# Design review: a helical minibinder against a rhodanese-related sulfurtransferase

The starting design was a 75-residue minibinder that sat with its first and third helices against a rhodanese-related sulfurtransferase from Alphaproteobacteria. All structures and binding effects described here were computed, not measured.

Target sequence: MEKIGHVTSFNRRGLMLGAVAVAGSGGAWWWLYRYTPPHEGALLSVQQAHAKASTGDILLLDIRTPTEWRRTGVPEGAVPLDMRRDDFTEALTTLMQGDNTRAVALICAGGVRSARLSKRLIAAGFTTIIDVPEGMYGSAAGPGWLNSNLPVRAWNG

Starting design: DELTRQDELYEALDVEKIPLEEQARTVARMRRLLRRIEAAGEGKSPRAYQARGLIRMVVGDQPDPEAFLRLVARQ

Predicted structure:
């Protein structure tokens, strides 16, 4: 069994995203996956996330990349904010308009990035972080935003 | 679990760094897994959704999905 340092915090992975060899014949790449702890925060289905974003009850963030946003559009009601930004936390705080108690929900492609980022944000002191584990494409939690026929809007930037 | 590991790999990595033939092999394996799950009557199970999600994600990232699916069919 291999654990990278955990596991680190991200030791960065540079680690996790490091090498094409990680994707190649498999053995080393699987040690890049992260431990997925039991859910400790709130979860929403994609239908709940859409409804709550539409009423303003949550700030829904699409934390994927611009390439991914161009391909699918962004969930209607969501704000695209690439989780890789060095200034992600500052940008998030600005979007929250200084209200760190505002509920923030995260969606990504398949639920892996949003689960990891939820844990990071909770550790950084954000109090109301919600995960949308179905993602855009579906996961073990359900069919996902796109396969649930929920609306998207084009992203052209 | 192999499905979970593949899902995590593709979501956590920049897919452009994975060789195209390796992407096609992964999709071909997941399509075969999905067919077995469906044949067992478990098409609405968490594993079926997970396999479909991974397939859709990799195919959806392709500049030319039709050409990619032809490559998948050869795996």
């Amino acid at each position: 069994m291999e654990k990278i340092g955990h596991v680190t915090s991200f030791n960065r992975r540079g680690l996790m995203l490091g090498a094409v060899a990680v994707a190649g014949s498999g053995g080393a790449w699987w040690w890049l996956y992260r431990y997925t702890p039991p859910h400790e925060g709130a979860l929403l289905s994609v239908q709940q996330a859409h409804a709550k974003a539409s009423t303003g009850d949550i700030l829904l963030l699409d934390i994927r990349t611009p390439t991914e946003w161009r391909r699918t559009g962004v969930p209607e009601g969501a704000v695209p904010l690439d989780m890789r930004r060095d200034d992600f936390t500052e940008a998030l705080t600005t979007l929250m308009q200084g209200d760190n108690t505002r509920a923030v929900a995260l969606i990504c492609a398949g639920g892996v990035r949003s689960a990891r980022l939820s844990k990071r944000l909770i550790a950084a002191g954000f109090t109301t972080i919600i995960d949308v584990p179905e993602g855009m494409y579906g996961s073990a939690a359900g069919p996902g935003w796109l396969n649930s026929n929920l609306p998207v809007r084009a992203w052209n930037g | 679990d192999e499905l979970t590991r593949q899902d995590e790999l593709y979501e956590a990595l920049d897919v452009e760094k994975i060789p195209l033939e390796e992407q096609a092999r992964t999709v071909a394996r997941m399509r075969r897994l999905l067919r077995r799950i469906e044949a067992a009557g478990e098409g609405k199970s968490p594993r079926a959704y997970q396999a479909r999600g991974l397939i859709r994600m990799v195919v959806g990232d392709q500049p030319d999905p039709e050409a990619f699916l032809r490559l998948v069919a050869r795996q």

On binder helix 1, E11 lay against target A109, G110, V112 and R113, where a loop runs into a helix, and hydrogen-bonded to the G110 backbone. Helix 3 followed a second target loop: binder P46 and Q50 met target A140, binder Y49 covered target G142 and P143, and binder R56 rested against target Y137 and N147. Binder M57 bridged target A109 and Y137. Further along, binder D61 made a backbone hydrogen bond to target R71 and sat near target E68.

Each trial made one substitution in the running best, which was initially this design.

## Trial 1: R56F

The modeled complex suggested that R56F, in helix 3, loosened binding relative to the running best. Arginine had lain against target Y137 and N147, whereas the variant could not be placed reliably. A rigid ring may be a poor substitute for a long, flexible chain with a polar tip. R56 stayed.

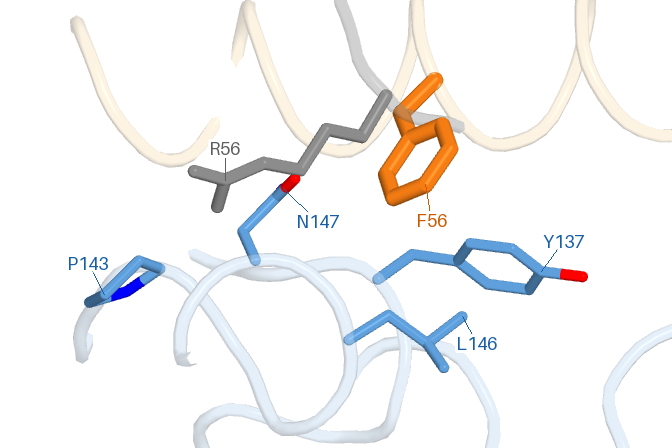
R56F beside target Y137, P143, L146 and N147, with the old side chain gray, the new one orange and target residues blue. Dashes in these pictures mark polar contacts in a single prediction; some don't hold up in repeat predictions, and the text doesn't count them.

## Trial 2: P19A

For P19A, in a binder loop, the predicted verdict was much weaker binding. The proline had no consistent target contact, yet the variant had no dependable placement. The contacts did not explain this, though proline may stiffen the loop and help position the helices. P19 was kept.

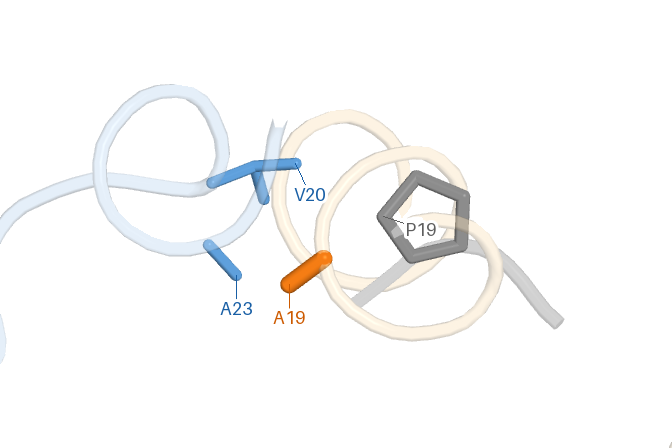
P19A overlaid on the earlier design's pose, with target V20 and A23.

## Trial 3: P46D

When P46D was examined, the computed result was a large loss against the running best. Proline, early in helix 3, had rested on target A140, and with aspartate no credible binding arrangement emerged. A small nonpolar contact and a constrained backbone may both have been lost, and the substitution was dropped.

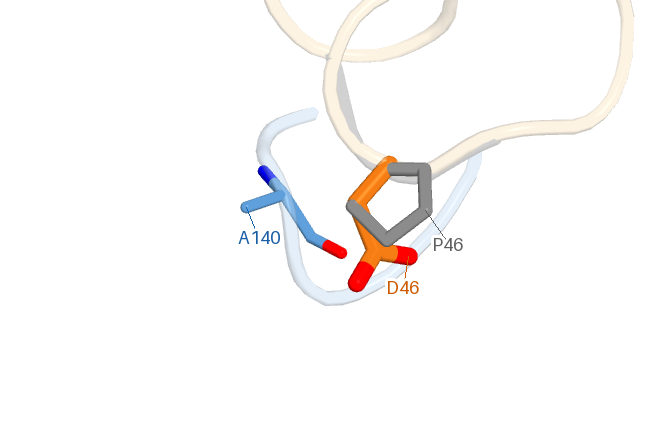
P46D overlaid on the earlier design's pose, with target A140.

## Trial 4: Y49R

Following Y49R in helix 3, the target was expected to be bound less well than by the running best. Tyrosine had covered target G142 and P143, while the arginine variant's position was uncertain. Glycine and proline offer a shallow surface that probably suits a flat ring better than a charged chain. Y49 stayed.

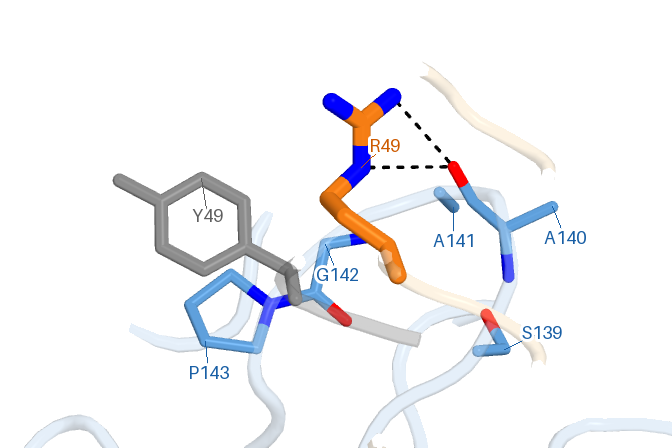
Y49R beside target S139, A140, A141, G142 and P143.

## Trial 5: E2A

E2A appeared to have no real effect on predicted binding and was not carried forward. At this position near the start of helix 1, neither glutamate nor alanine held a lasting target contact. The binder adopted a different pose, without an evident advantage.

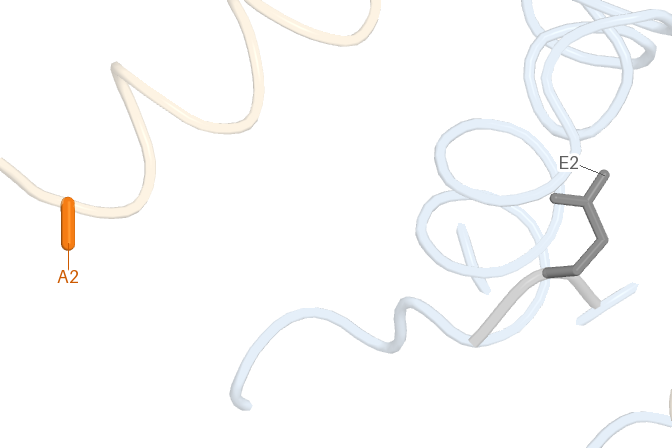
E2A with the old binder overlaid on the new pose and no target residue close enough to draw.

## Trial 6: G53Q

Variant G53Q behaved in the model as a severely compromised binder and was set aside. The glycine, midway along helix 3, had only grazed target Y137 and G138, and glutamine left the complex poorly defined. The lack of a side chain may be what let the helix approach this loop so closely.

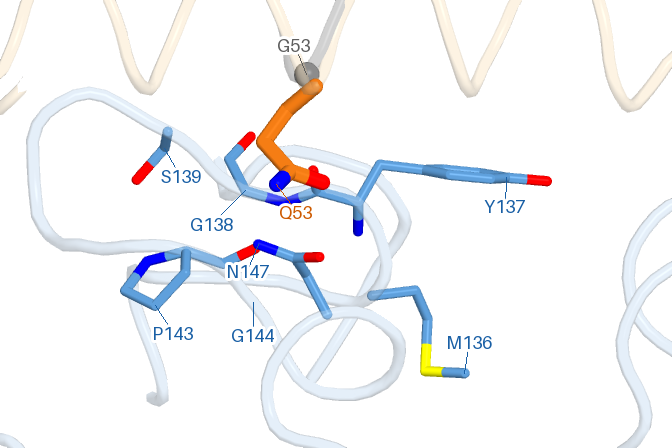
G53Q overlaid on the earlier design's pose, with target residues including Y137, G138, S139 and P143.

## Trial 7: P46Y

Modeling suggested that P46Y greatly loosened binding compared with the running best. Proline's contact with target A140 gave way to an unsettled complex. A large aromatic group fared as poorly as aspartate had, so charge alone seemed unlikely to explain this position's sensitivity. P46 remained.

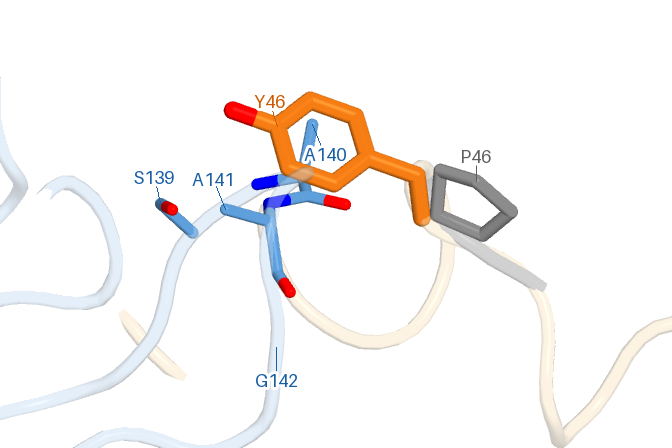
P46Y overlaid on the earlier design's pose, with target S139, A140, A141 and G142.

## Trial 8: R56I

The computed verdict on R56I was that binding worsened, so arginine stayed. Its contacts with target Y137 and N147 had no reliable counterpart in the variant. Together with R56F, this suggested that hydrophobic bulk could not stand in for arginine's reach and polar end.

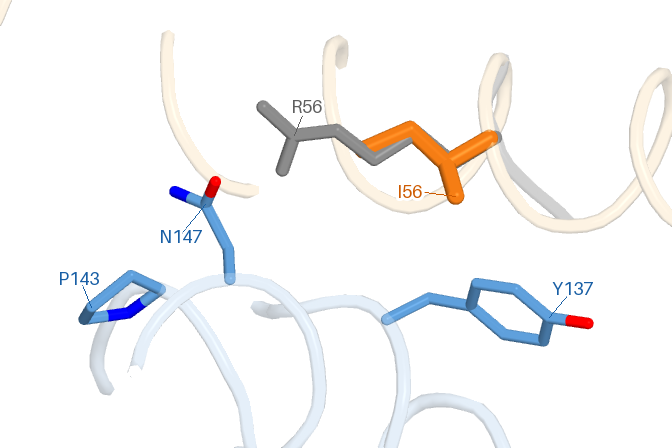
R56I overlaid on the earlier design's pose, with target Y137, P143 and N147.

## Trial 9: E8R

For E8R in helix 1, the predicted result was parity with the running best, which was retained. Glutamate had brushed target V112, while arginine found no regular partner and the binder sat differently. Tolerance of a charge reversal implied that this glutamate contributed little in the starting design.

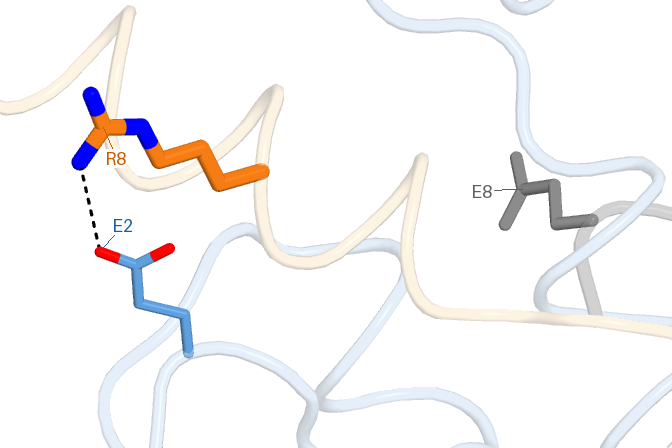
E8R with the old binder overlaid on the new pose, showing target E2.

## Trial 10: D61A

Following D61A in helix 3, the target was predicted to be bound far better, and the variant became the running best. Aspartate had made a backbone hydrogen bond to target R71, but it also held a negative charge close to target E68. Alanine instead nestled against R71. The pose shifted, and binder R56 gained a hydrogen bond to the backbone of target Y137. Relief of charge repulsion was the likeliest cause, perhaps allowing helix 3 to seat better along the loop.

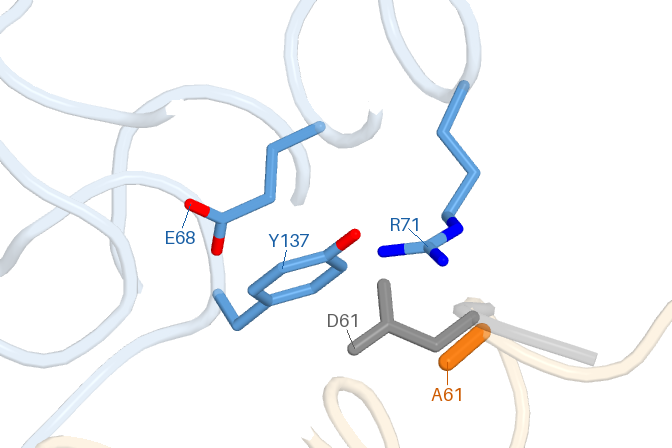
D61A beside target E68, R71 and Y137.

## Trial 11: A12D

A12D, in helix 1, appeared to leave modeled binding level with the new running best. Alanine had made only glancing contact with target R116, and aspartate formed a salt bridge to it. The cost of stripping water from both charges may have offset their attraction. The substitution was not adopted.

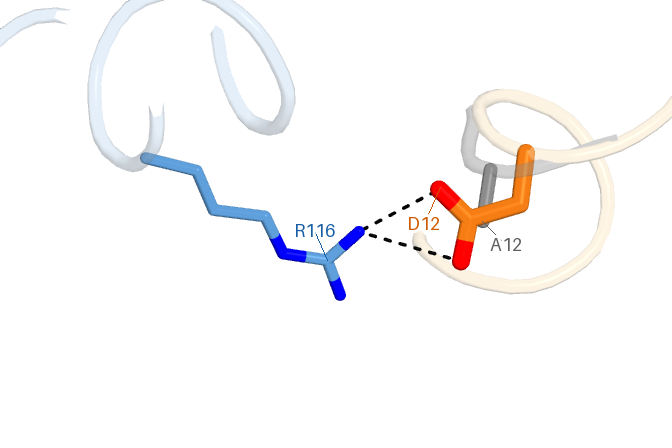
A12D beside target R116.

## Trial 12: R56I with D61A in place

Variant R56I, now made alongside D61A, behaved as a much poorer binder in the prediction. Arginine had contacted target Y137 and N147 and hydrogen-bonded to the Y137 backbone. Isoleucine kept only the packing against Y137, consistent with a side chain too short to reach N147 and unable to donate a hydrogen bond. R56 was kept.

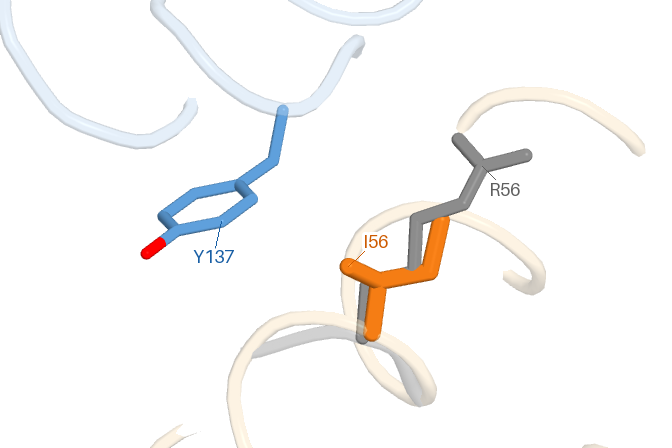
R56I with the old binder overlaid on the new pose, showing target Y137.

## Trial 13: P46R

The model indicated that P46R sharply loosened binding versus the running best, and it was discarded. Where proline had met target A140, arginine yielded no trustworthy arrangement. Both charges had now fared badly here, pointing toward a need for proline's compact shape or rigidity.

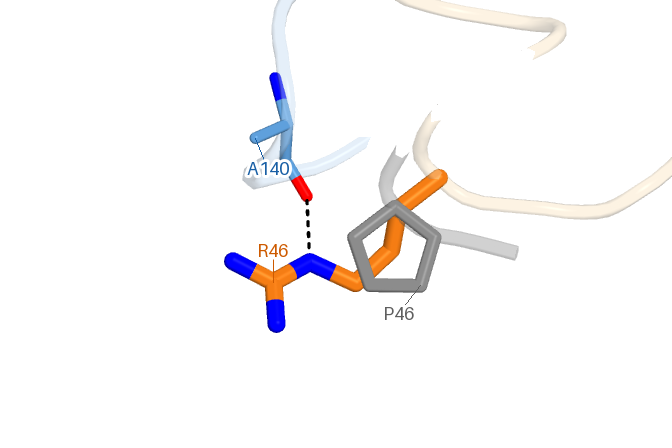
P46R beside target A140.

## Trial 14: R56K

For R56K, the verdict was weaker predicted binding, and arginine was retained. Lysine still lay against target Y137 and formed a hydrogen bond to N147, but lacked the bond to the Y137 backbone. As the pose shifted, binder Q50 gained contact with target S139 and binder E8 lost contact with target V112. Positive charge alone seemed insufficient, and arginine's broad, flat end may fit this site better.

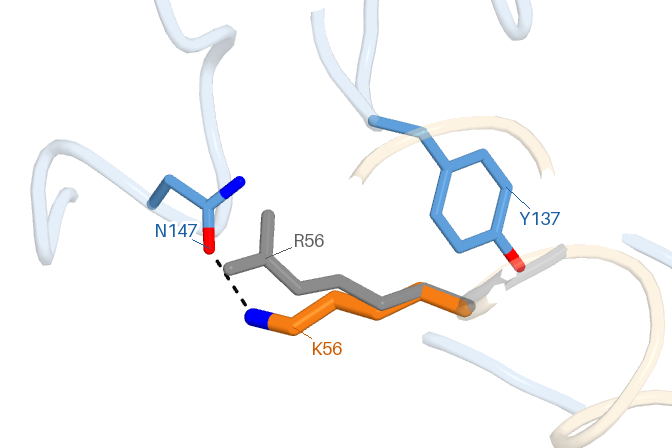
R56K with the old binder overlaid on the new pose, showing target Y137 and N147.

## Trial 15: P46M

Examination of P46M gave a large computed loss relative to the running best, so proline stayed. Methionine might have preserved a nonpolar contact with target A140, but the variant had no well-defined placement. Hydrophobicity by itself apparently did not reproduce what proline supplied.

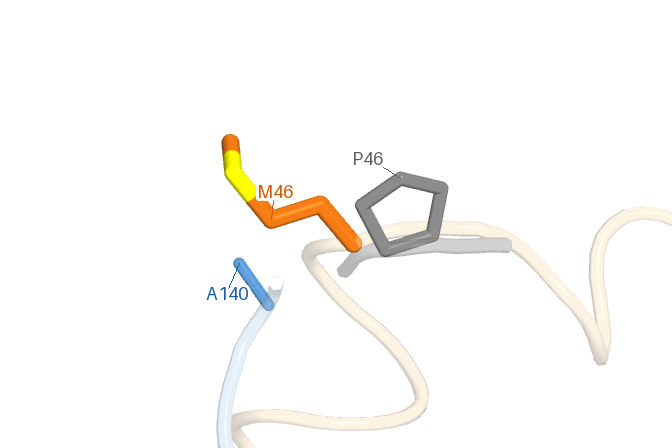
P46M overlaid on the earlier design's pose, with target A140.

## Trial 16: D7S

After D7S in helix 1, the target was expected to be bound better, and this substitution joined D61A in the running best. Aspartate and serine each only skimmed target V112, although the pose shifted. The local contacts did not account for the gain. A smaller, neutral side chain may simply be easier to accommodate near a valine.

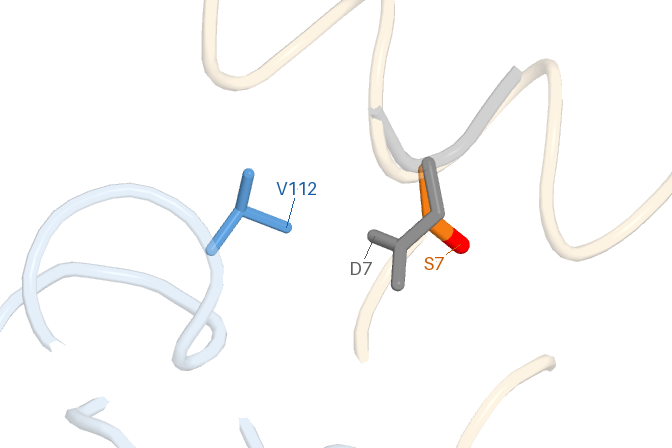
D7S beside target V112.

## Trial 17: P46I

P46I appeared to impair predicted binding severely and was not kept. Proline had sat against target A140, while the isoleucine variant could not be positioned with any certainty. Since charged, aromatic, flexible and branched replacements all did poorly, proline's ring and its constraint on the backbone seemed the most plausible requirement.

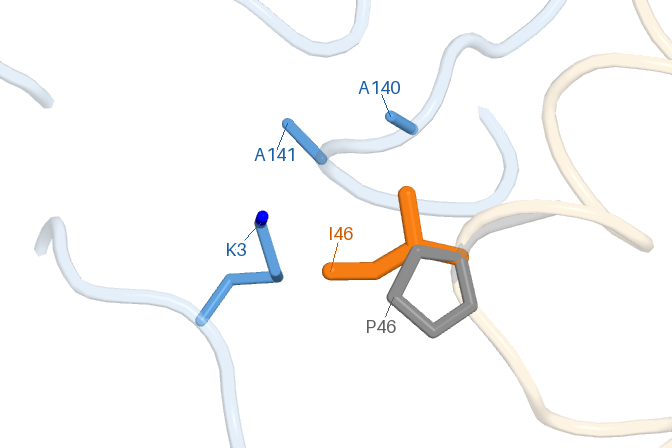
P46I overlaid on the earlier design's pose, with target K3, A140 and A141.

## Trial 18: E11T

Variant E11T behaved as a greatly weakened binder in the model. In the running best, this helix 1 glutamate lay against target A109, G110 and V112, hydrogen-bonded to the backbones of G110, G111 and R113, and formed a salt bridge with R113. Threonine merely rested against V112 and R113. Short and uncharged, it probably could not replace a carboxylate reaching into the loop's backbone amides. E11 stayed.

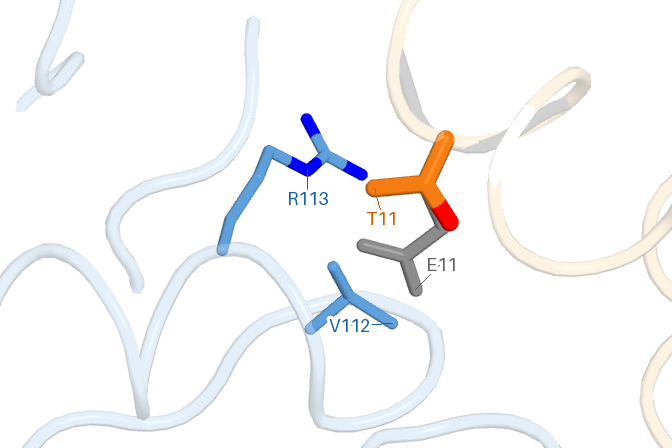
E11T with the old binder overlaid on the new pose, showing target V112 and R113.

## Trial 19: Y49T

The calculations suggested that Y49T made binding far looser than in the running best, so tyrosine was retained. Its cover over target G142 and P143 gave way to an uncertain placement. Neither long arginine nor small threonine had served here, which supported a role for the broad aromatic face.

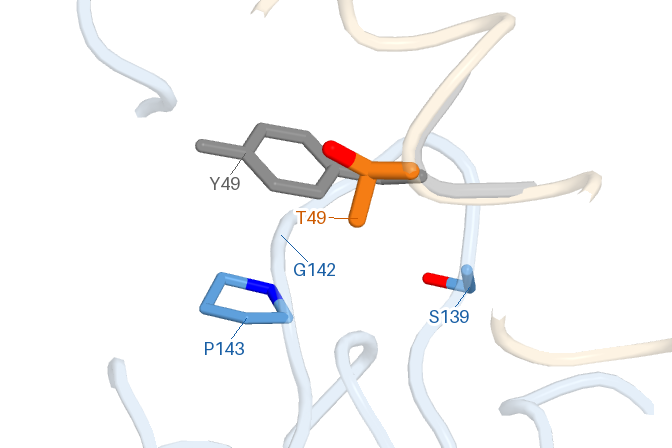
Y49T overlaid on the earlier design's pose, with target S139, G142 and P143.

## The design with D7S and D61A

The best design overall carried D7S and D61A. Its predicted binding ranked far above that of the starting design, and its interface was modeled with confidence.

Final design: DELTRQSELYEALDVEKIPLEEQARTVARMRRLLRRIEAAGEGKSPRAYQARGLIRMVVGAQPDPEAFLRLVARQ

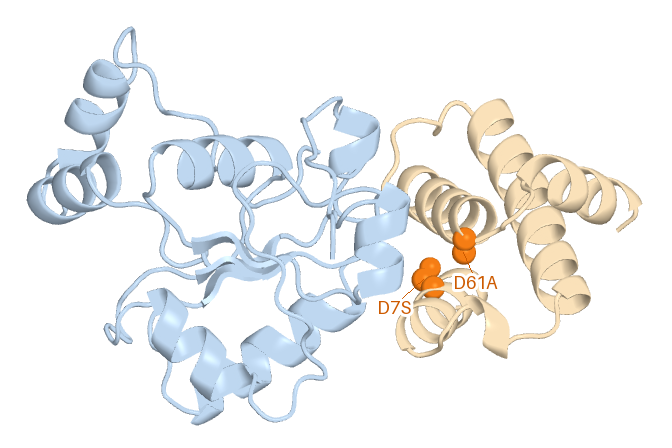
The final complex, with the target pale blue, the binder pale orange and the side chains changed by D7S and D61A as orange spheres.

## What this target wants from a binder

On helix 1, the predictions favored glutamate at binder position 11, engaging the backbone of target G110, G111 and R113 and pairing with the R113 side chain. Nearby, binder E8 lay against target V112, and serine was preferred to aspartate at position 7. Adding a salt bridge to target R116 brought no predicted benefit.

On helix 3, they favored proline at 46 against target A140, tyrosine at 49 over target G142 and P143, and glycine over glutamine at 53. Position 56 did best with arginine against target Y137 and N147. Its hydrogen bond to the Y137 backbone was not among the final contacts, so shape and reach may matter as much as that bond. Binder Q50 and M57 also belonged to the interface, but their preferences went untested.

The largest predicted gain came from a small, neutral residue at binder position 61, beside target R71. The predictions argued against an acidic group there near target E68, against shortening and neutralizing binder E11, and against replacing binder P46, Y49, G53 or R56. They also favored keeping binder P19, even though it held no consistent contact with the target.